# Tuning a nanobody against a YopX domain protein

Target, a YopX protein domain-containing protein from Eubacteriales: MLKKLNRFLKFDAEGFFAGKRFKAIGVQEWKDFETGKVLGKKIEVVIASDKTDYGCTDGEVISNVYEKLVFKVRKNEEIPMGAEVKPINPLCSVYGEYRNQLSIVCERIDVLGNAGK

Starting binder, a nanobody (VHH): QVQLVESGGGLVQPGGSLRLSCAASGSIFRLSVMGWYRQAPGKQRELVAHIYSDGDTYYADSVKGRFTISRDNAKNTVYLQMNSLKPEDTAVYYCNERALPFVDDDTGRYKSVDSWGQGTQVTVSS

Here is the predicted structure of the unmutated complex.
């Protein structure tokens, strides 16, 4: 009997992020809970556009537009609030009692051009 | 799944040195915060050192300057070099793995998802 299979399940970050555009709406310090060591920054973002295929059936339409996420990064150039951003190489983990929260650690966060449109 | 196996403990005289090793297997080692904790008889387990995926480190004040944590991502191994050992360093030393997404206040209450080794005894005595 195979044991611990859930340990090897992985979040499909490529599929989840590919159809989405994000705008930065806040910044907080990212700290190690146990030690208080400043690890970097938490960038609050809103999903500004969501074209992801959620595999809906029976005419159900699902969109996460206007939902918020937090992008965590160790080191990054400053991100202007309101800027469109892209998470680079995000490591994602689903958590929470209802498995509906996402912790996202990025290698970096790129500011997309001033397309602002 | 991460399985952690410590080695390198033993008996040493005060002032001596030991090098602990922790071999990790299974999951993505280089995306984890690795650490060493210790528990002396009758005391609570305490943090000794962390090493983050980018090589940044944290040390408890009681070991700064004497202990050095390092990692070898090619071998999925974390080391603790312990120099200038004192009797108060006597403890069972545990290797710990924590995924980087779980290190902060948002996720901190999920600490029970950490991986722990079974421990290796370090005894510093004359």
């Amino acid at each position: 009997m195979l044991k611990k299979l859930n340990r090897f399940l992985k979040f499909d970050a490529e599929g989840f992020f590919a159809g989405k555009r994000f705008k930065a709406i806040g910044v907080q310090e990212w700290k190690d809970f146990e030690t208080g060591k400043v690890l970097g920054k938490k960038i609050e973002v809103v999903i500004a556009s969501d074209k992801t295929d959620y595999g809906c059936t029976d005419g159900e339409v699902i969109s996460n537009v206007y939902e918020k996420l937090v992008f965590k990064v160790r080191k990054n150039e400053e991100i202007p609030m309101g800027a469109e951003v892209k998470p680079i190489n995000p490591l994602c983990s689903v958590y929470g009692e209802y498995r509906n929260q996402l912790s996202i650690v990025c290698e970096r966060i790129d500011v997309l051009g001033n397309a602002g449109k | 799944q991460v399985q952690l196996v410590e080695s390198g403990g033993g008996l040493v005289q005060p002032g001596g040195s030991l090098r602990l090793s922790c071999a990790a297997s299974g999951s993505i080692f280089r995306l984890s915060v690795m650490g060493w904790y210790r528990q002396a008889p009758g005391k609570q387990r305490e943090l000794v050192a962390h090493i983050y995926s980018d090589g940044d480190t944290y040390y408890a004040d009681s070991v700064k300057g004497r202990f050095t944590i390092s990692r070898d991502n090619a071998k999925n191994t974390v080391y603790l070099q312990m120099n200038s050992l004192k009797p108060e360093d006597t403890a069972v030393y545990y290797c710990n793995e924590r995924a980087l997404p779980f290190v902060d206040d948002d996720t901190g209450r999920y600490k029970s998802v950490d991986s722990w080794g079974q421990g290796t005894q370090v005894t510093v005595s004359s």

Numbering is sequential along each chain, not by antibody convention. Structures and outcomes alike were computed, and none was tested experimentally.

The site spanned the target's strands and loops. The binder's CDR2 faced a charged patch around target D32, K37 and R74, while CDR3 lay across target W30, F33 and the strand from L91 to Y95. Each round began from the current lead, initially the starting binder.

## Round 1: Y52N and Y110K

Binder Y52, in CDR2, hydrogen-bonded to target D32 and packed against K37 and L39. Binder Y110, in CDR3, rested on target Y95 and G96. Carrying Y52N and Y110K, the binder was predicted to bind less readily. No reliable pose emerged, and either lost ring could have been responsible.

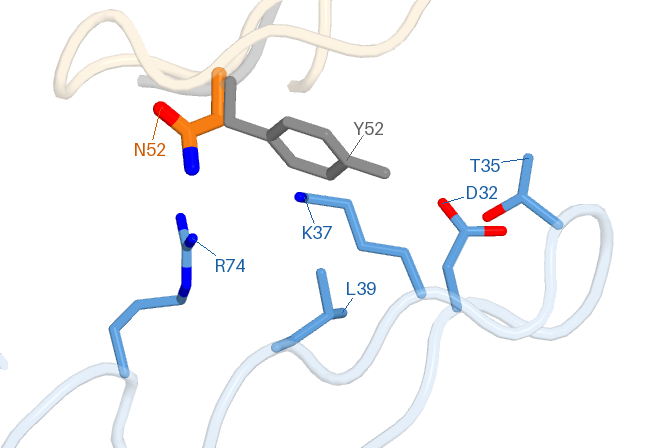
Y52N overlaid on the earlier pose near target D32, K37 and L39, with the old side chain gray, the new one orange and target residues blue. Here and below, any dashes link polar atoms that lie close in one sampled model; the text counts only contacts that most of the models share.

## Round 2: Y52W

Tryptophan offered a larger ring where binder Y52 met target D32, K37 and L39. With Y52W in place, the binder was predicted to underperform the current lead. Its placement was uncertain; the indole may have been too bulky or presented its hydrogen-bond donor at an unsuitable angle.

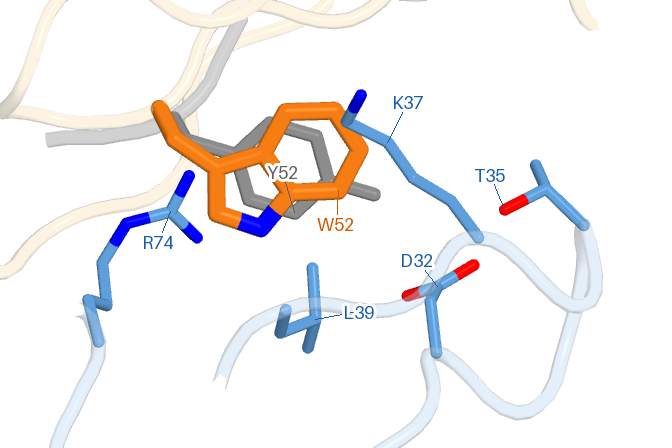
Y52W beside target D32, K37 and L39.

## Round 3: Y52F

This mutation removed only the hydroxyl of binder Y52, its link to target D32. In the presence of Y52F, predicted binding was diminished. The complex could not be modelled confidently, suggesting that a ring alone was insufficient and the hydrogen bond mattered.

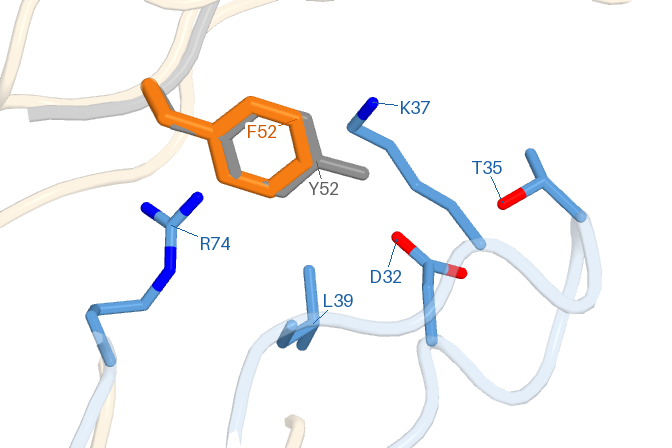
Y52F overlaid on the earlier pose near target D32, K37 and L39.

## Round 4: D56E and Y110G

Binder D56, in CDR2, formed salt bridges with target K37 and R74, and binder Y110 covered target Y95 and G96. With D56E and Y110G included, the binder was expected to track the current lead closely, and neither was kept.

E56 packed and paired with target K37 but no longer with R74, while G110 made no lasting contact. Among other shifts, binder Y52 gained a hydrogen bond to target T35, and binder D106 lost its salt bridge to target K72. Retaining the negative charge probably sufficed at 56, and the ring at 110 looked dispensable.

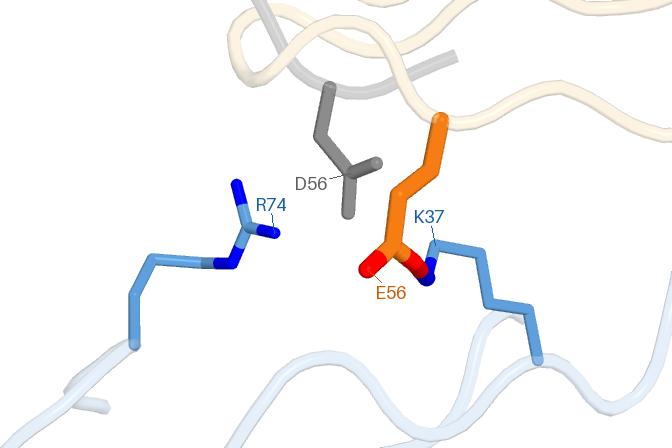
D56E beside target K37 and R74.

## Round 5: Y52L and R98I

Binder Y52 bonded to target D32, and binder R98, in CDR3, formed a salt bridge with target E34. Bearing Y52L and R98I, the binder was predicted to engage the target less readily. No dependable pose resulted. Neither hydrophobic replacement could reproduce the polar contact it displaced, so either might have been the cause.

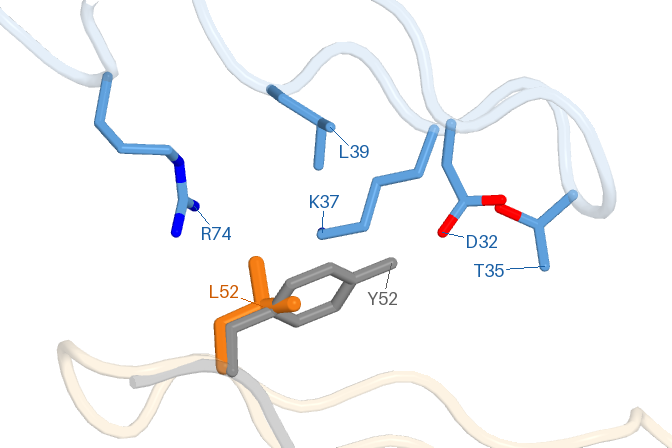
Y52L overlaid on the earlier pose near target D32, K37 and L39.

## Round 6: D56Y and K111R

Binder D56 paired with target K37 and R74, and binder K111, in CDR3, with target E34. With D56Y and K111R in place, the binder fell behind the current lead in the prediction. Its position was unresolved. Arginine preserved the charge at 111, making the lost acid at 56 the likelier, though unproven, cause.

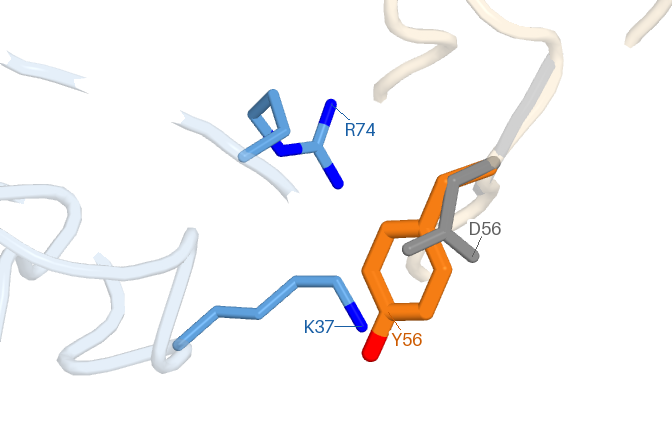
D56Y overlaid on the earlier pose near target K37 and R74.

## Round 7: D56I

A branched hydrocarbon replaced binder D56, the partner of target K37 and R74. In the presence of D56I, modelled binding weakened. There was no convincing pose, plausibly because isoleucine left those positive charges without a counterpart.

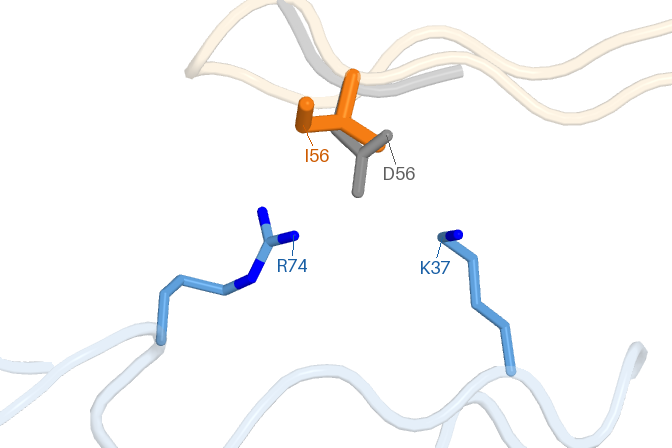
D56I overlaid on the earlier pose near target K37 and R74.

## Round 8: D56R

This mutation reversed the charge of binder D56, which faced target K37 and R74. When D56R was included, the binder was expected to underperform the current lead. It found no well-defined placement, consistent with attraction turning into repulsion.

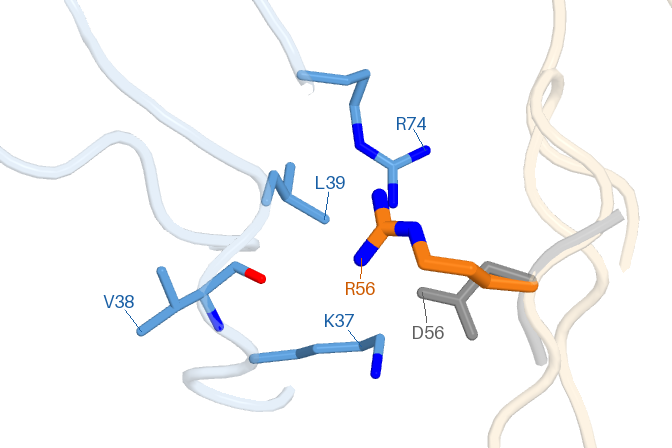
D56R overlaid on the earlier pose near target K37, L39 and R74.

## Round 9: Y110T

Small, polar threonine replaced binder Y110, which lay against target Y95 and G96. Carrying Y110T, the binder was predicted to bind much as before, and the current lead stayed.

T110 had no persistent target contact. Binder R98 gained a salt bridge to target D32, while binder L100, P101 and V103 lost contacts with target W30, L91 and F33, respectively. As in round 4, the ring at 110 seemed to contribute little overall.

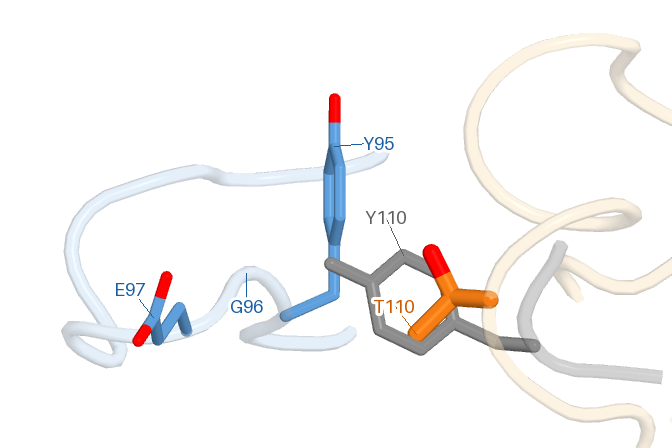
Y110T beside target Y95, G96 and E97.

## Round 10: Y52L and D104N

Binder Y52 contacted target D32, K37 and L39. Binder D104, in CDR3, packed against target W30 and K72, hydrogen-bonding to the former and pairing with the latter's charge. With Y52L and D104N in place, the binder was predicted to trail the current lead. No trustworthy pose appeared. Losing Y52 could have sufficed, leaving the cost of neutralizing D104 unknown.

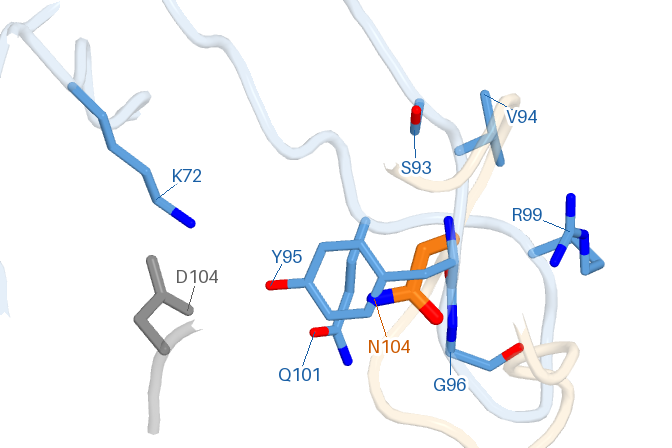
D104N overlaid on the earlier pose near target K72, S93 and Y95.

## Round 11: R98Q and L100F

In CDR3, binder R98 paired with target E34, and binder L100 nestled against target W30. In the presence of R98Q and L100F, computed binding declined. The pose was uncertain, and either the missing charge or crowding by the larger ring could have been responsible.

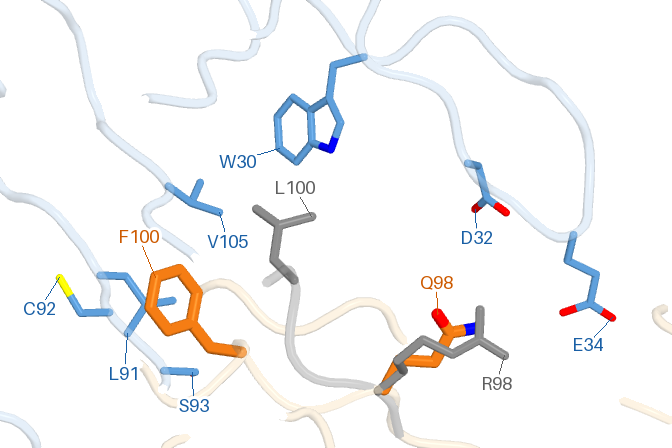
R98Q and L100F overlaid on the earlier pose near target W30, D32 and E34.

## Round 12: S53T and D105P

Binder S53, in CDR2, had no consistent target contact, while binder D105, in CDR3, leaned on target F33. With S53T and D105P included, the binder was expected to do worse than the current lead. No firm pose emerged. Proline restricts the backbone and may have distorted CDR3, although S53T could not be excluded.

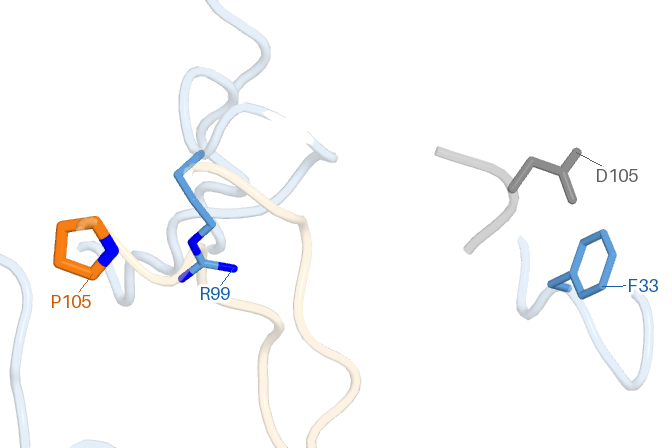
D105P overlaid on the earlier pose near target F33 and R99.

## Round 13: Y52D and T57D

Binder Y52 bonded to target D32, and binder T57, also in CDR2, only grazed target K37. Bearing Y52D and T57D, the binder was predicted to bind less readily. It could not be placed reliably. Aspartate at 52 sacrificed the ring and may have repelled target D32; the effect of T57D remained unclear.

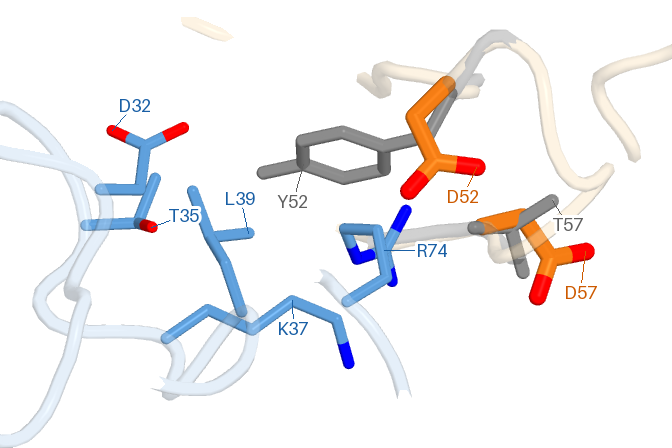
Y52D and T57D overlaid on the earlier pose near target D32, K37 and L39.

## Round 14: D54I and T107A

Binder D54, in CDR2, formed a salt bridge with target R74, and binder T107, in CDR3, touched target Y95. With D54I and T107A in place, the binder was predicted to outbind the current lead, and both were carried forward.

I54 packed against target R74, possibly exploiting arginine's hydrocarbon stem, and A107 still met target Y95. However, binder V103, D104 and D106 lost polar contacts with target F33, W30 and K72, respectively. The contacts did not readily explain the gain, and neither mutation could be credited alone.

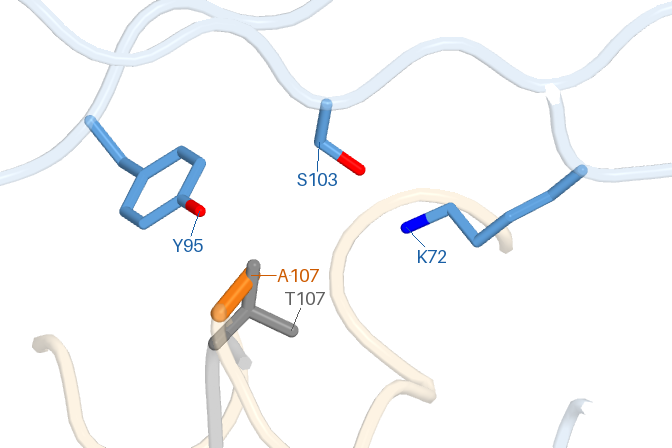
T107A beside target K72, Y95 and S103.

## Round 15: P101T

Binder P101, in CDR3, packed against target L91, S93 and V105, with a backbone hydrogen bond to target S103. In the presence of P101T, predicted binding was greatly enhanced, and this variant became the current lead.

T101 kept those contacts, added packing against target C92 and S103, and hydrogen-bonded to target S93. Binder F102 and D106 gained contacts with target Y95, though D106 lost its salt bridge to target K42. Threonine probably suited this partly polar strand surface by combining a methyl group for packing with hydrogen-bond donors that proline lacks.

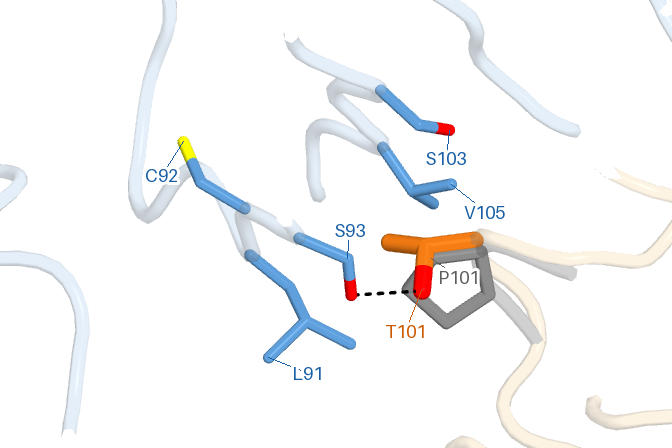
P101T beside target L91, C92, S93, S103 and V105.

## Round 16: L31S and D105I

Binder L31, in CDR1, packed against target L91, and binder D105 by then formed a salt bridge with target K42. With L31S and D105I included, the binder was expected to outbind the current lead, which it replaced.

S31 only brushed target L91, while I105 settled against target Y95. Binder V103 and D104 regained hydrogen bonds to target F33 and W30, respectively, although others, including binder D106's to target Y95, disappeared. Hydrophobic packing on that ring may have helped, but the mutations were not tested separately.

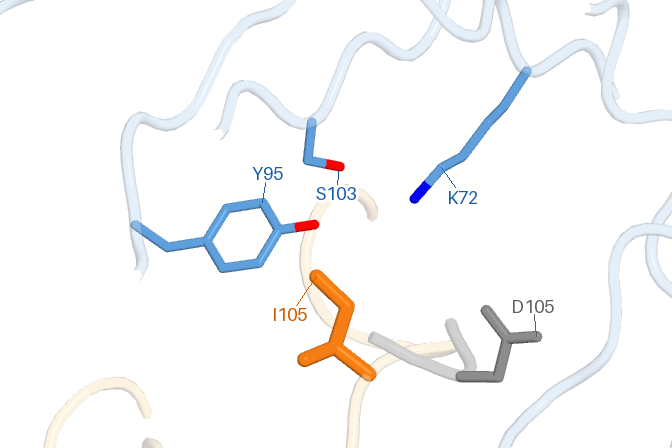
D105I near target K72, Y95 and S103, with the old binder overlaid on the new pose.

## Round 17: D56N

Binder D56 packed against target K37 and paired with K37 and R74; asparagine kept its shape without its charge. Carrying D56N, the binder was predicted to bind far less readily, and the mutation was dropped. No credible pose remained. Together with the other variants at 56, this pointed to charge as the key property.

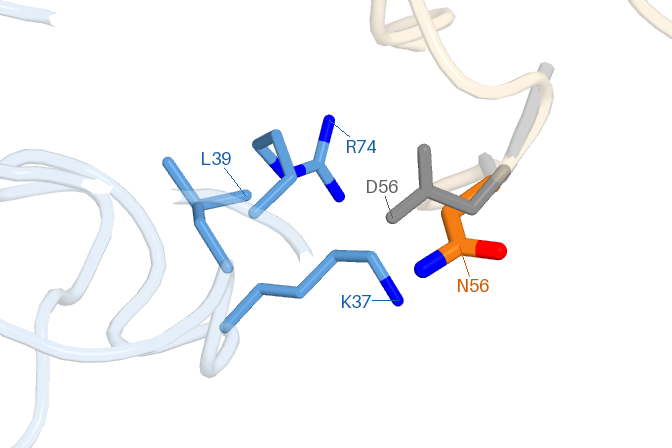
D56N overlaid on the earlier pose near target K37, L39 and R74.

## The final design

The best design came from round 16 and carried L31S, D54I, P101T, D105I and T107A. Its interface was modelled confidently, and it was predicted to bind far better than the start.

Final binder: QVQLVESGGGLVQPGGSLRLSCAASGSIFRSSVMGWYRQAPGKQRELVAHIYSIGDTYYADSVKGRFTISRDNAKNTVYLQMNSLKPEDTAVYYCNERALTFVDIDAGRYKSVDSWGQGTQVTVSS

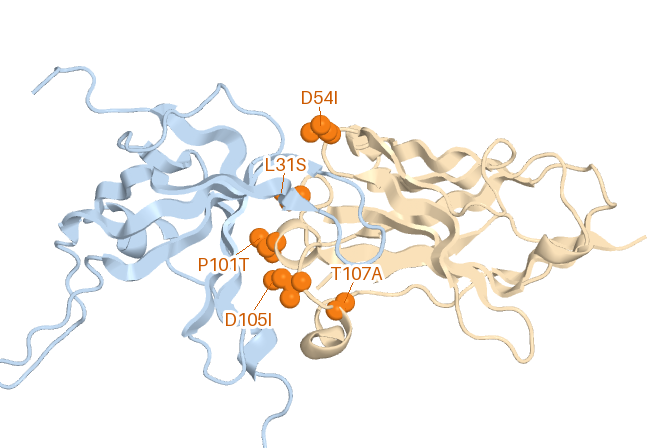
The final complex, with the target pale blue, the binder pale orange and side chains that differ from the start as orange spheres.

## What this target wants

In CDR2, the predictions favored tyrosine at binder 52, bonding to target D32 and packing against K37 and L39, and an acid at binder 56, facing target K37 and R74. They argued against replacing that tyrosine, even with another aromatic, or neutralizing or reversing that charge.

In CDR3, they strongly favored threonine at binder 101, against target S93 and its neighbors. Isoleucines at binder 54 and 105, packing against target R74 and Y95, also appeared suitable, though each arrived with a second mutation. Binder 110 tolerated small residues.

Binder R98, paired with target E34, and binder L100 and D104, against target W30, looked worth keeping, and proline at binder 105 worth avoiding, but those inferences rested only on paired mutations.